# Fitting an antibody to an arginine-rich surface

How do you grip a surface where arginines sit among aromatic rings, acids and exposed backbone? Each charge you bury needs a partner, and each side chain needs room. That is the problem posed by this DUF488 family protein from Gordonia neofelifaecis.

Here is the target: MITVSTCSFREYRPHMGVPVRTSVGAAKWFPHDVTEWPATYPRWSWVRTLDEPEYRTRYMAMLDARRDTIRAELDAFHSAGQPVCLLCHCNLAKPGAWCHRRLLAEYLGTAFGLTVPELGATATPW

And here is our starting antibody Fv: VH: EVQLVQSGAEVKKPGESLRISCKGSGYDFAKDYYTWVRQMPGKGLEWMGRIDVILSEINYSPSFQGHVTISADKSISTAYLQWSSLKASDTAMYYCARGRREDPDIFPYWGQGTLVTVSS VL: DIQMTQSPSSLSASVGDRVTITCRASQSISKSLNWYQQKPGKAPKLLIYAAKDLQSGVPSRFSGSGSGTDFTLTISSLQPEDFATYYCQQGYDETNITFGQGTKVEIK

Predicted structure:
């Protein structure tokens, strides 16, 4: 059973697992080599044009359209034998901010039965 | 400097096959979407479809599904549009355009176009 | 399919005129609407994205507005180099993108 968690780039620490980026936006200041997961990258235009309910619907639909790819990539992470920490820039503390990394955590739970905790200081219940 | 350079003009007969190309430079070709757009003589722009190069996902307009094949070869930074059997109605200008992964619906960069003429 | 209808099909205007082109979507597309300029023999050029955001390098006389089904491109003071055909394009359904039929702007 793979261990998967979520965190922001700013709050990430190496003990949390292999850092995996879930957004196109890289953190130039981030001192660790990061593994990319392009199947999970949301659209920038969704933040600019959609409210949270529609964003959630579109993001979940995108992930589910890629279900088999995501399953195979999870299996590849699992066979590597290390915990994985899914990262994005999202600042959960900002008023009105949305965070796709928590939507991804929810999807992994619903689709694959994983429990994916948030490790950041602003962590919220599932 | 982002550039999309398309293959040269083609003059073909009905029933012939054709593959035209779009070579990207100045960025990581494999990280984005590549879109093909048709413009028939004197007509507007028609979206034909796109390819996600990383995930090898292809979406076609319903009008072009089954009529063309979109592909890419990331080792040479090139996207392709091909027909197995051209028709006279395929006479048009064909553009490629780049959509970023986070904004695949926005096209800030376009190739110069490839004119395809199909006549008996 | 989301149909995009532009109005007018063509127009003639003088240098310095304010020009307005409209685009209507067959269903709500939120703000997922882009505008392109195309000059004869050239590839399209992105002007406006996300209904109102100006692409880098585009003169400030171009502006966009709207949300939902009704969108407008405005050229505040038409210049000779603005002779072109203008297209709107929805990006709401990124798996079946559609363009408006175009608006030809002629300068007299």
């Amino acid at each position: 059973m793979i261990t998967v968690s979520t965190c922001s780039f700013r709050e990430y620490r190496p003990h949390m697992g292999v850092p995996v980026r879930t957004s196109v936006g890289a953190a130039k200041w981030f001192p660790h080599d990061v593994t990319e997961w392009p199947a999970t990258y949301p659209r920038w235009s969704w933040v600019r044009t959609l409210d949270e309910p529609e964003y959630r619907t579109r993001y979940m639909a995108m992930l589910d359209a890629r279900r088999d790819t995501i399953r195979a990539e999870l299996d590849a992470f699992h066979s590597a034998g290390q915990p994985v920490c899914l990262l994005c820039h999202c600042n959960l503390a900002k008023p009105g901010a949305w965070c796709h990394r928590r939507l991804l955590a929810e999807y992994l739970g619903t689709a694959f039965g994983l429990t994916v905790p948030e490790l950041g200081a602003t962590a919220t219940p599932w | 400097e982002v550039q999309l350079v398309q293959s040269g003009a083609e003059v073909k007969k009905p029933g012939e096959s054709l593959r035209i190309s779009c070579k990207g430079s100045g960025y990581d070709f494999a990280k984005d979407y590549y879109t093909w757009v048709r413009q028939m003589p004197g007509k507007g722009l028609e979206w034909m479809g796109r390819i996600d190069v990383i995930l090898s996902e292809i979406n076609y307009s319903p009008s072009f599904q089954g009529h063309v094949t979109i592909s890419a070869d990331k080792s040479i930074s090139t996207a392709y549009l091909q027909w197995s059997s051209l028709k006279a109605s395929d006479t048009a200008m064909y553009y490629c355009a780049r959509g970023r992964r986070e904004d695949p619906d926005i096209f800030p960069y376009w190739g110069q176009g490839t004119l395809v003429t199909v006549s008996s | 399919d989301i149909q995009m209808t532009q109005s007018p099909s063509s127009l003639s205007a003088s240098v310095g005129d304010r020009v307005t082109i409209t685009c209507r979507a067959s269903q709500s597309i939120s703000k997922s609407l882009n505008w392109y300029q195309q000059k004869p023999g050239k590839a399209p050029k992105l002007l406006i994205y996300a209904a109102k955001d100006l692409q880098s390098g585009v003169p400030s006389r171009f502006s966009g507005s709207g949300s939902g089904t009704d969108f407008t491109l405005t050229i505040s003071s038409l210049q000779p180099e603005d002779f072109a055909t203008y297209y709107c394009q929805q990006g709401y359904d990124e798996t079946n993108i559609t363009f408006g039929q175009g608006t030809k702007v002629e300068i007299k």

Every structure and outcome here is a model prediction, and experiments might disagree. H: and L: mark the antibody's heavy and light chains, each numbered sequentially; residues without a prefix belong to the target.

## The heavy-chain loops and their light-chain neighbours

Trial 1 puts aspartate in place of H:Ile54 and phenylalanine in place of L:Tyr49. The variant is predicted to associate far less readily than the start. The isoleucine, in CDR-H2, rests on Pro38, while the framework tyrosine has no lasting contact. No reliable complex emerges, but a charge plausibly makes a poor neighbour for proline's nonpolar ring.

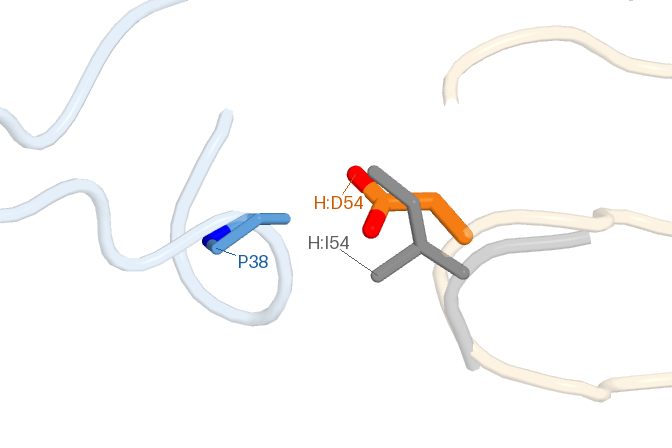
Aspartate in place of H:Ile54 near Pro38, with the old side chain gray, the new one orange and the target blue. Dashes in these pictures mark polar contacts in a single prediction; the text goes by what most predictions agree on, which may be fewer bonds.

Trial 2 tries phenylalanine in place of H:Tyr33 and, in CDR-H3, leucine for H:Arg101, proline for H:Asp103 and glutamate for H:Pro104. The computed verdict is much worse binding, with no dependable pose. The original residues hydrogen-bond to Arg43, Arg66 and the Ser45 backbone, and lie against Val24, Tyr41 and Trp44. Moving a proline may also reshape the loop.

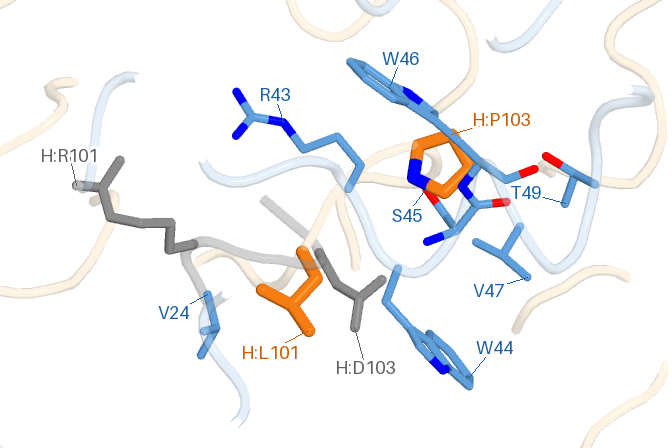
Leucine at H:101 and proline at H:103, overlaid on the earlier pose near Val24, Arg43, Trp44 and Ser45.

Trial 3 brings serine in place of both H:Arg101 and L:Gly91, alanine for L:Ser32 and asparagine for L:Thr95. The predicted consequence is weaker binding, and the placement is uncertain. Those light-chain residues make little or no contact, whereas the arginine reaches across Val24, Pro38 and Tyr41. Serine is probably too short to cover that patch.

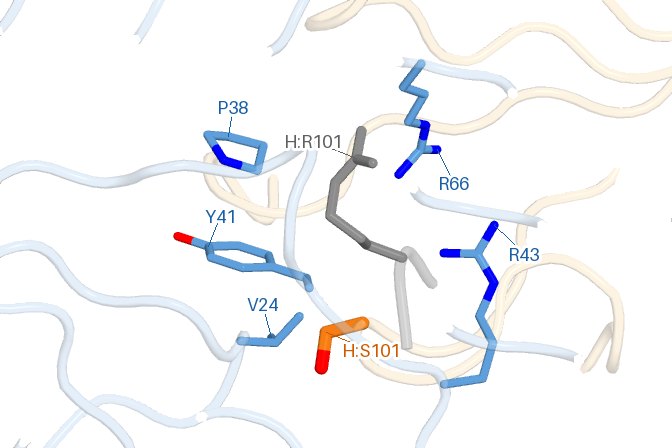
Serine at H:101, overlaid on the earlier pose near Val24, Pro38 and Tyr41.

Trial 4 has glycine in place of H:Glu102, lysine for H:Ile106 and arginine for L:Ser30. Predicted affinity improves. Glycine gives up packing on Val24 and Trp44 but keeps the backbone hydrogen bond to Trp44. In CDR-L1, arginine trades serine's bond to the Thr49 backbone for contact with Leu50 and a salt bridge to Glu54. That may offset the lysine's arrival near the like-charged Arg48. We carry all three forward as the best design so far.

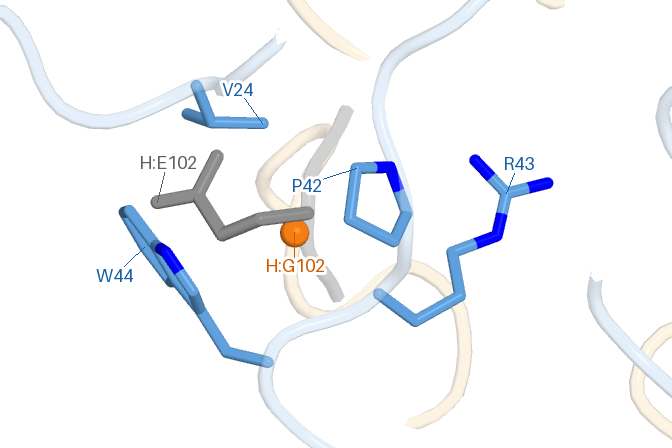
Glycine in place of H:Glu102, beside Val24, Arg43 and Trp44.

Trial 5 puts glutamine in place of H:Pro104 and tyrosine in place of L:Arg30. In the model, this variant associates less readily. Glutamine adds a hydrogen bond to Arg43, and tyrosine lies against Leu50 and Glu54, but the salt bridge is gone. Charge pairing, or proline's rigidity, may be worth more than the new contacts.

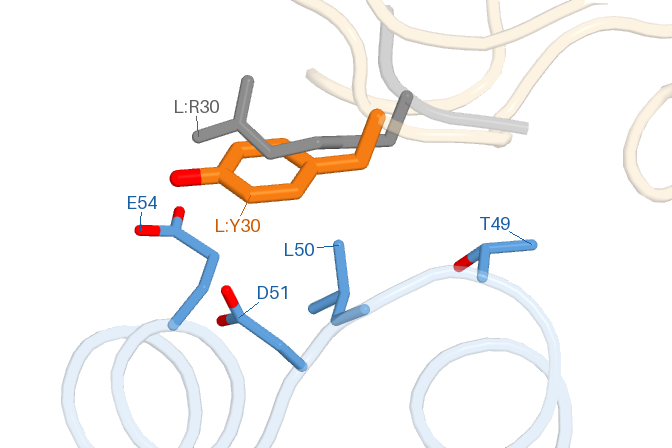
Tyrosine in place of L:Arg30, near Leu50, Asp51 and Glu54.

Trial 6 uses leucine in place of both H:Ile54 and H:Gly102, asparagine for H:Asp103 and threonine for L:Tyr49. Predicted binding is far worse, with no trustworthy structure. In the best design so far, the aspartate pairs with Arg48 and the tyrosine leans on it. A neutral amide cannot supply that charge, and threonine has less reach.

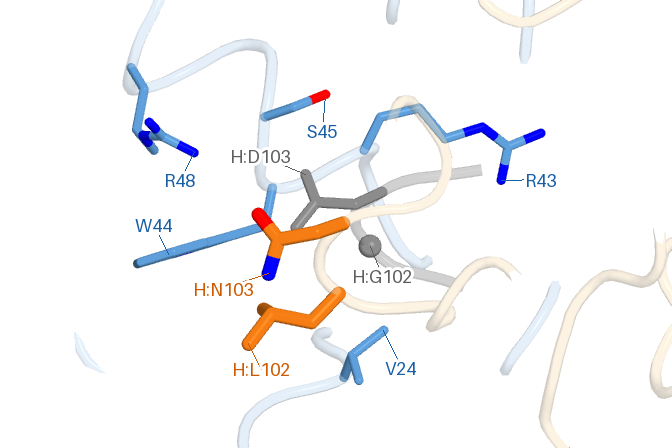
Leucine at H:102 and asparagine at H:103, near Trp44, Ser45 and Arg48.

Trial 7 places asparagine at H:Gly102, serine at H:Asp103 and alanine at H:Pro104. Binding is expected to weaken sharply, and the pose is unresolved. This stretch normally holds the Trp44 backbone, Arg48 and Arg43. Losing its acid, or the shape that glycine and proline allow, could explain the drop.

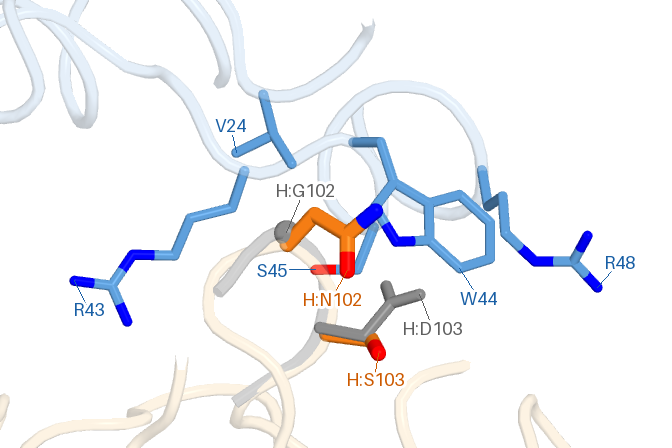
Asparagine at H:102 and serine at H:103, near Arg43, Trp44 and Arg48.

## Around Glu54, Arg58 and Arg66

Trial 8 has glutamine in place of H:Glu57 and serine in place of L:Tyr92. Computed affinity falls steeply, without a convincing complex. The glutamate pairs with Arg66. The tyrosine, in CDR-L3, lies against Leu50, Glu54 and Arg58 and hydrogen-bonds to Glu54. We remove a charge and a ring together, so either could be responsible.

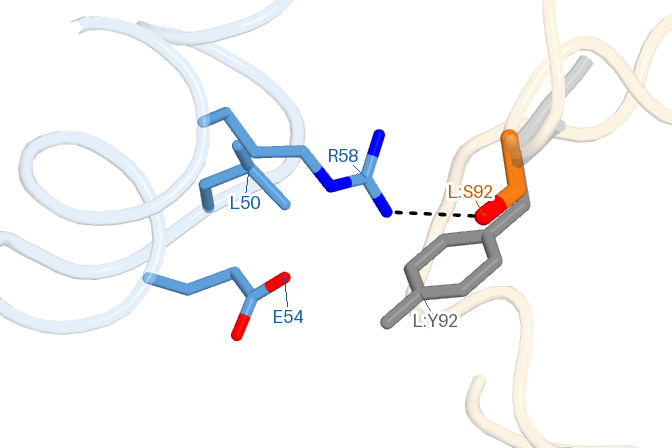
Serine in place of L:Tyr92, near Leu50, Glu54 and Arg58.

Trial 9 tries asparagine in place of L:Lys31 and phenylalanine in place of L:Tyr92. The variant is predicted to associate less readily. Asparagine only grazes Thr49, where lysine sits snugly. Phenylalanine keeps Leu50 and the backbone bond to Arg58 but loses Glu54, which suggests that tyrosine's hydroxyl matters.

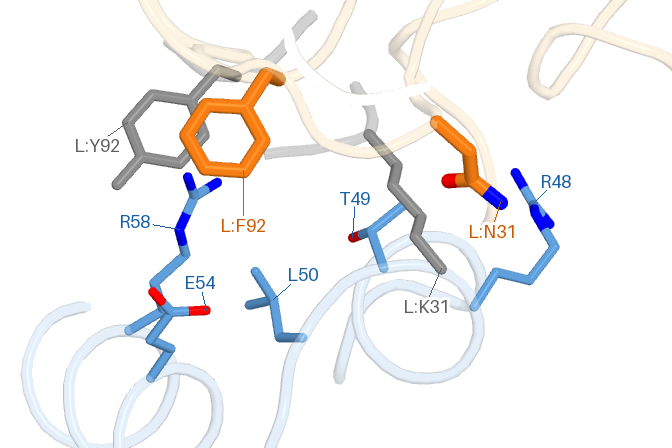
Phenylalanine at L:92 and asparagine at L:31, near Thr49, Leu50, Glu54 and Arg58.

Trial 10 introduces valine in place of H:Glu57, histidine for H:Arg101, lysine for L:Ser32 and arginine for L:Tyr92. The modelled verdict is far worse binding, with no settled arrangement. Arg66 loses its acidic partner, and the serine that bonds to Thr49 is gone. An arginine at L:92 might also be repelled by Arg58.

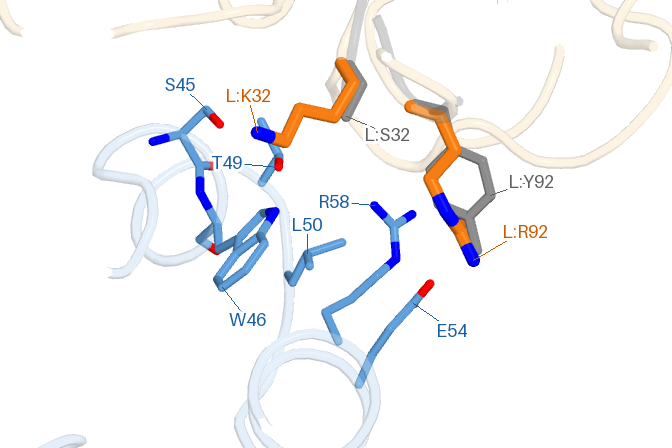
Arginine at L:92 and lysine at L:32, overlaid on the earlier pose near Thr49, Glu54 and Arg58.

Trial 11 puts phenylalanine in place of H:Leu55, threonine at H:Asp103, methionine at L:Tyr49 and tryptophan at L:Glu94. The expected consequence is much weaker binding. The leucine sits on Ala39, the tyrosine on Arg48, and the acids pair with Arg48 and Arg43. With no credible pose, we can only suspect the lost charges or the added bulk.

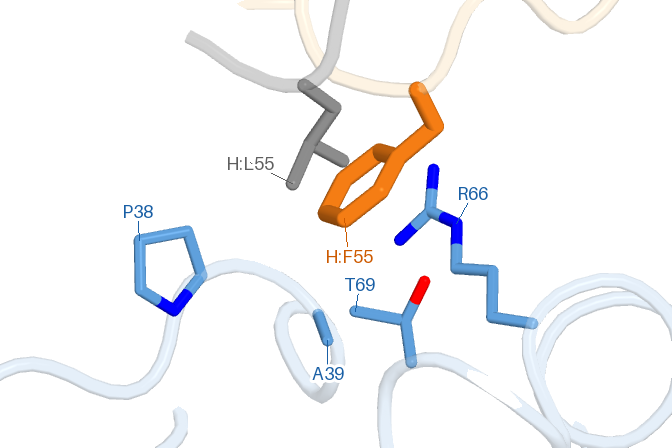
Phenylalanine in place of H:Leu55, near Pro38, Ala39 and Arg66.

## The stretch from Pro38 to Arg48

Trial 12 has threonine in place of H:Val53 and serine in place of H:Gly102. Predicted affinity declines. Position H:53 stays clear of the target, while serine keeps the backbone bond to Trp44 and adds contact with Val24 and Trp44. The contacts don't explain this loss; perhaps the loop prefers glycine's freedom.

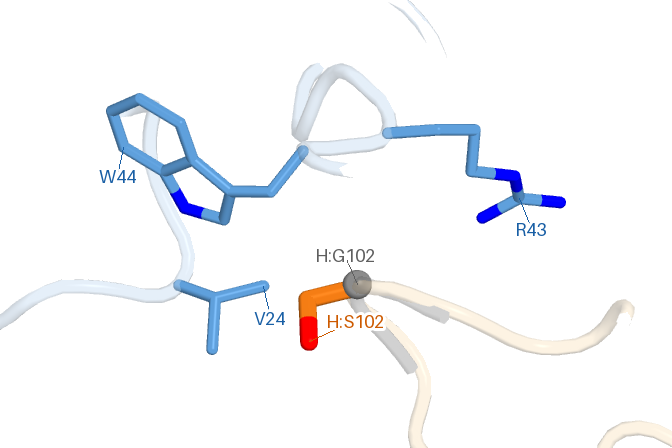
Serine in place of H:Gly102, beside Val24, Arg43 and Trp44.

Trial 13 brings tyrosine in place of H:Arg101 and threonine in place of L:Ala50. This variant is computed to associate more readily. Tyrosine keeps contact with Tyr41, lets go of Val24, and shifts its backbone bond from Arg43 to Trp44. Threonine, in CDR-L2, hydrogen-bonds to Arg48, which alanine only brushes. Shedding a positive charge and adding a polar partner both plausibly suit this basic surface. The pair joins the best design so far.

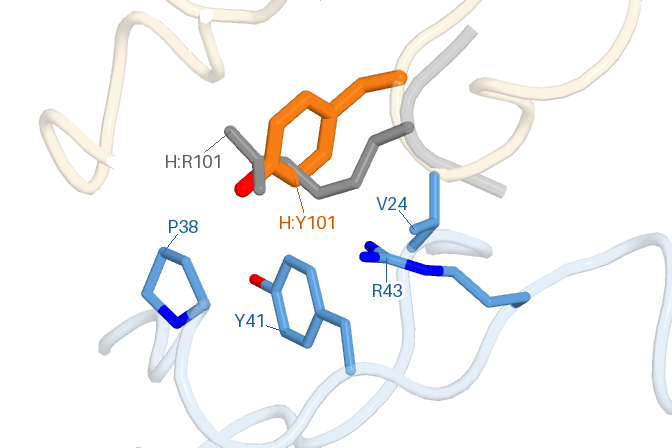
Tyrosine in place of H:Arg101, near Val24, Pro38, Tyr41 and Arg43.

Trial 14 uses serine in place of both H:Tyr101 and H:Gly102, and alanine for both L:Ser32 and L:Thr50. The predicted verdict is far worse binding. Position H:101 loses Tyr41 and its backbone bond to Trp44, and L:50 loses its bond to Arg48. New contacts, H:Ser102 on Trp44 and L:Ala32 on Thr49 among them, apparently cannot compensate.

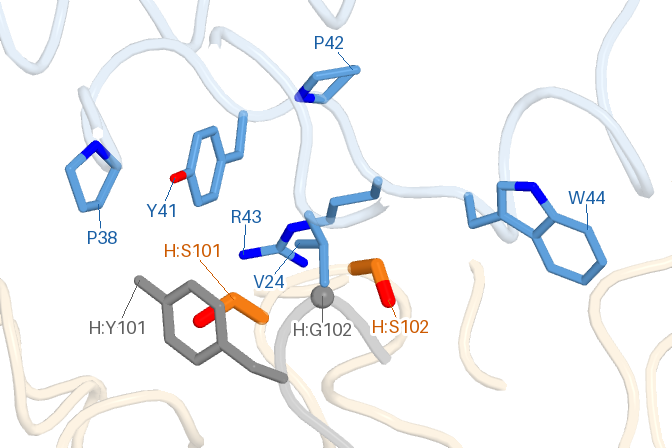
Serines at H:101 and H:102, near Val24, Tyr41 and Trp44.

Trial 15 puts tyrosine in place of both H:Gly102 and L:Glu94, leucine at H:Asp105 and glutamine at L:Tyr92. Modelled binding weakens greatly, and no firm pose appears. The aspartate is only a marginal contact, but Arg43 loses an acid and Glu54 loses its tyrosine. A ring at H:102 may also crowd the backbone contact with Trp44.

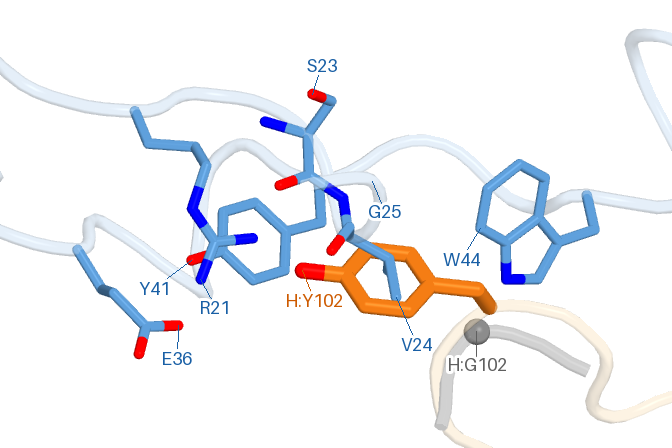
Tyrosine at H:102, overlaid on the earlier pose near Val24, Tyr41 and Trp44.

Trial 16 has threonine in place of H:Ala30, histidine for H:Tyr33, leucine for H:Ile54 and asparagine for L:Thr95. Predicted affinity rises. Leucine reaches Tyr41 as well as Pro38, while the other new residues make no lasting contact. Arg43 loses H:Tyr33 and L:Glu94 but pairs with H:Asp52, and H:Tyr101 gains hydrogen bonds to Arg43 and the Tyr41 backbone. This leucine and asparagine each appear in earlier losing variants, so context probably matters. We keep all four.

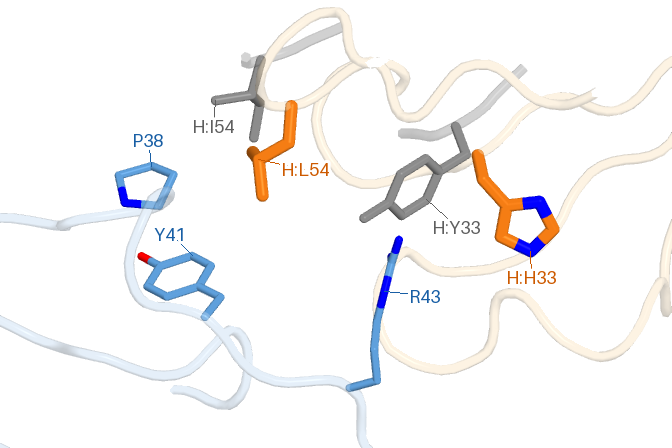
Leucine at H:54 and histidine at H:33, near Pro38, Tyr41 and Arg43.

Trial 17 tries proline in place of H:Leu54, leucine for H:Gly102 and glycine for H:Asp105. The variant is expected to associate less readily. Proline loses Pro38 and Tyr41, and glycine gives up the salt bridge that H:Asp105 now makes with Arg48. Leucine gains contact with Val24 and Tyr41 and keeps the backbone bond to Trp44, but loses the one to Ser45.

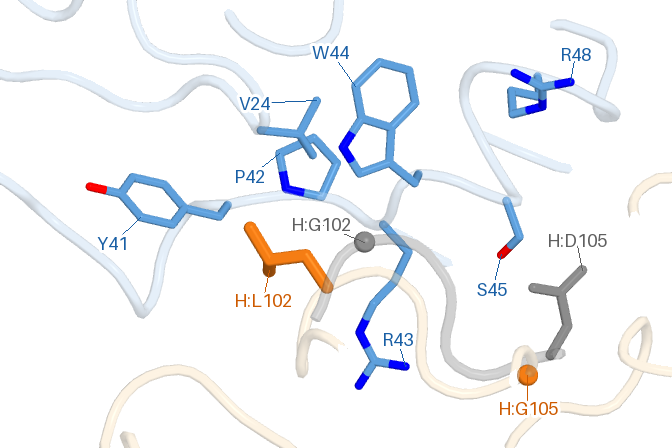
Leucine at H:102 and glycine at H:105, near Val24, Tyr41, Trp44, Ser45 and Arg48.

## The whole interface

The best design overall comes from trial 16 and also carries the mutations of trials 4 and 13. It is predicted to bind far better than the start, with a confidently modelled interface.

Its sequence is: VH: EVQLVQSGAEVKKPGESLRISCKGSGYDFTKDHYTWVRQMPGKGLEWMGRIDVLLSEINYSPSFQGHVTISADKSISTAYLQWSSLKASDTAMYYCARGRYGDPDKFPYWGQGTLVTVSS VL: DIQMTQSPSSLSASVGDRVTITCRASQSIRKSLNWYQQKPGKAPKLLIYTAKDLQSGVPSRFSGSGSGTDFTLTISSLQPEDFATYYCQQGYDENNITFGQGTKVEIK

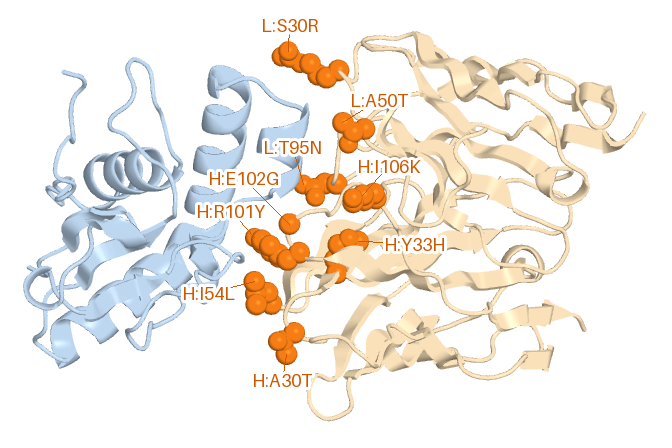
The final complex, with the target pale blue, the antibody pale orange and the side chains that differ from the start as orange spheres.

So what does this target want? Because the mutations come in groups, the preferences at single positions are inferences.

At the centre, the predictions favor a CDR-H3 that meets the target's backbone. That means tyrosine at H:101 against Val24, Tyr41 and Arg43, glycine at H:102 bonding to Trp44 and Ser45, and proline at H:104 against Arg43. Beside it, leucines at H:54 and H:55 cover the patch of Pro38, Ala39 and Tyr41.

They also favor matched charges. Acids at H:52, H:57 and L:94 meet Arg43, Arg66 and Arg58, respectively, while aspartates at H:103 and H:105 join L:Thr50 around Arg48. In the other direction, L:Arg30 pairs with Asp51 and Glu54, and H:Lys31 with Glu36. Tyrosine at L:92 offers a ring to Leu50 and a hydroxyl to Glu54.

The predictions argue against neutralizing the acids at H:57 and H:103, putting aspartate or proline at H:54, shrinking H:101 to serine, or replacing L:Tyr92. They also caution against a side chain at H:102: every variant that adds one fares worse, even when it gains contacts.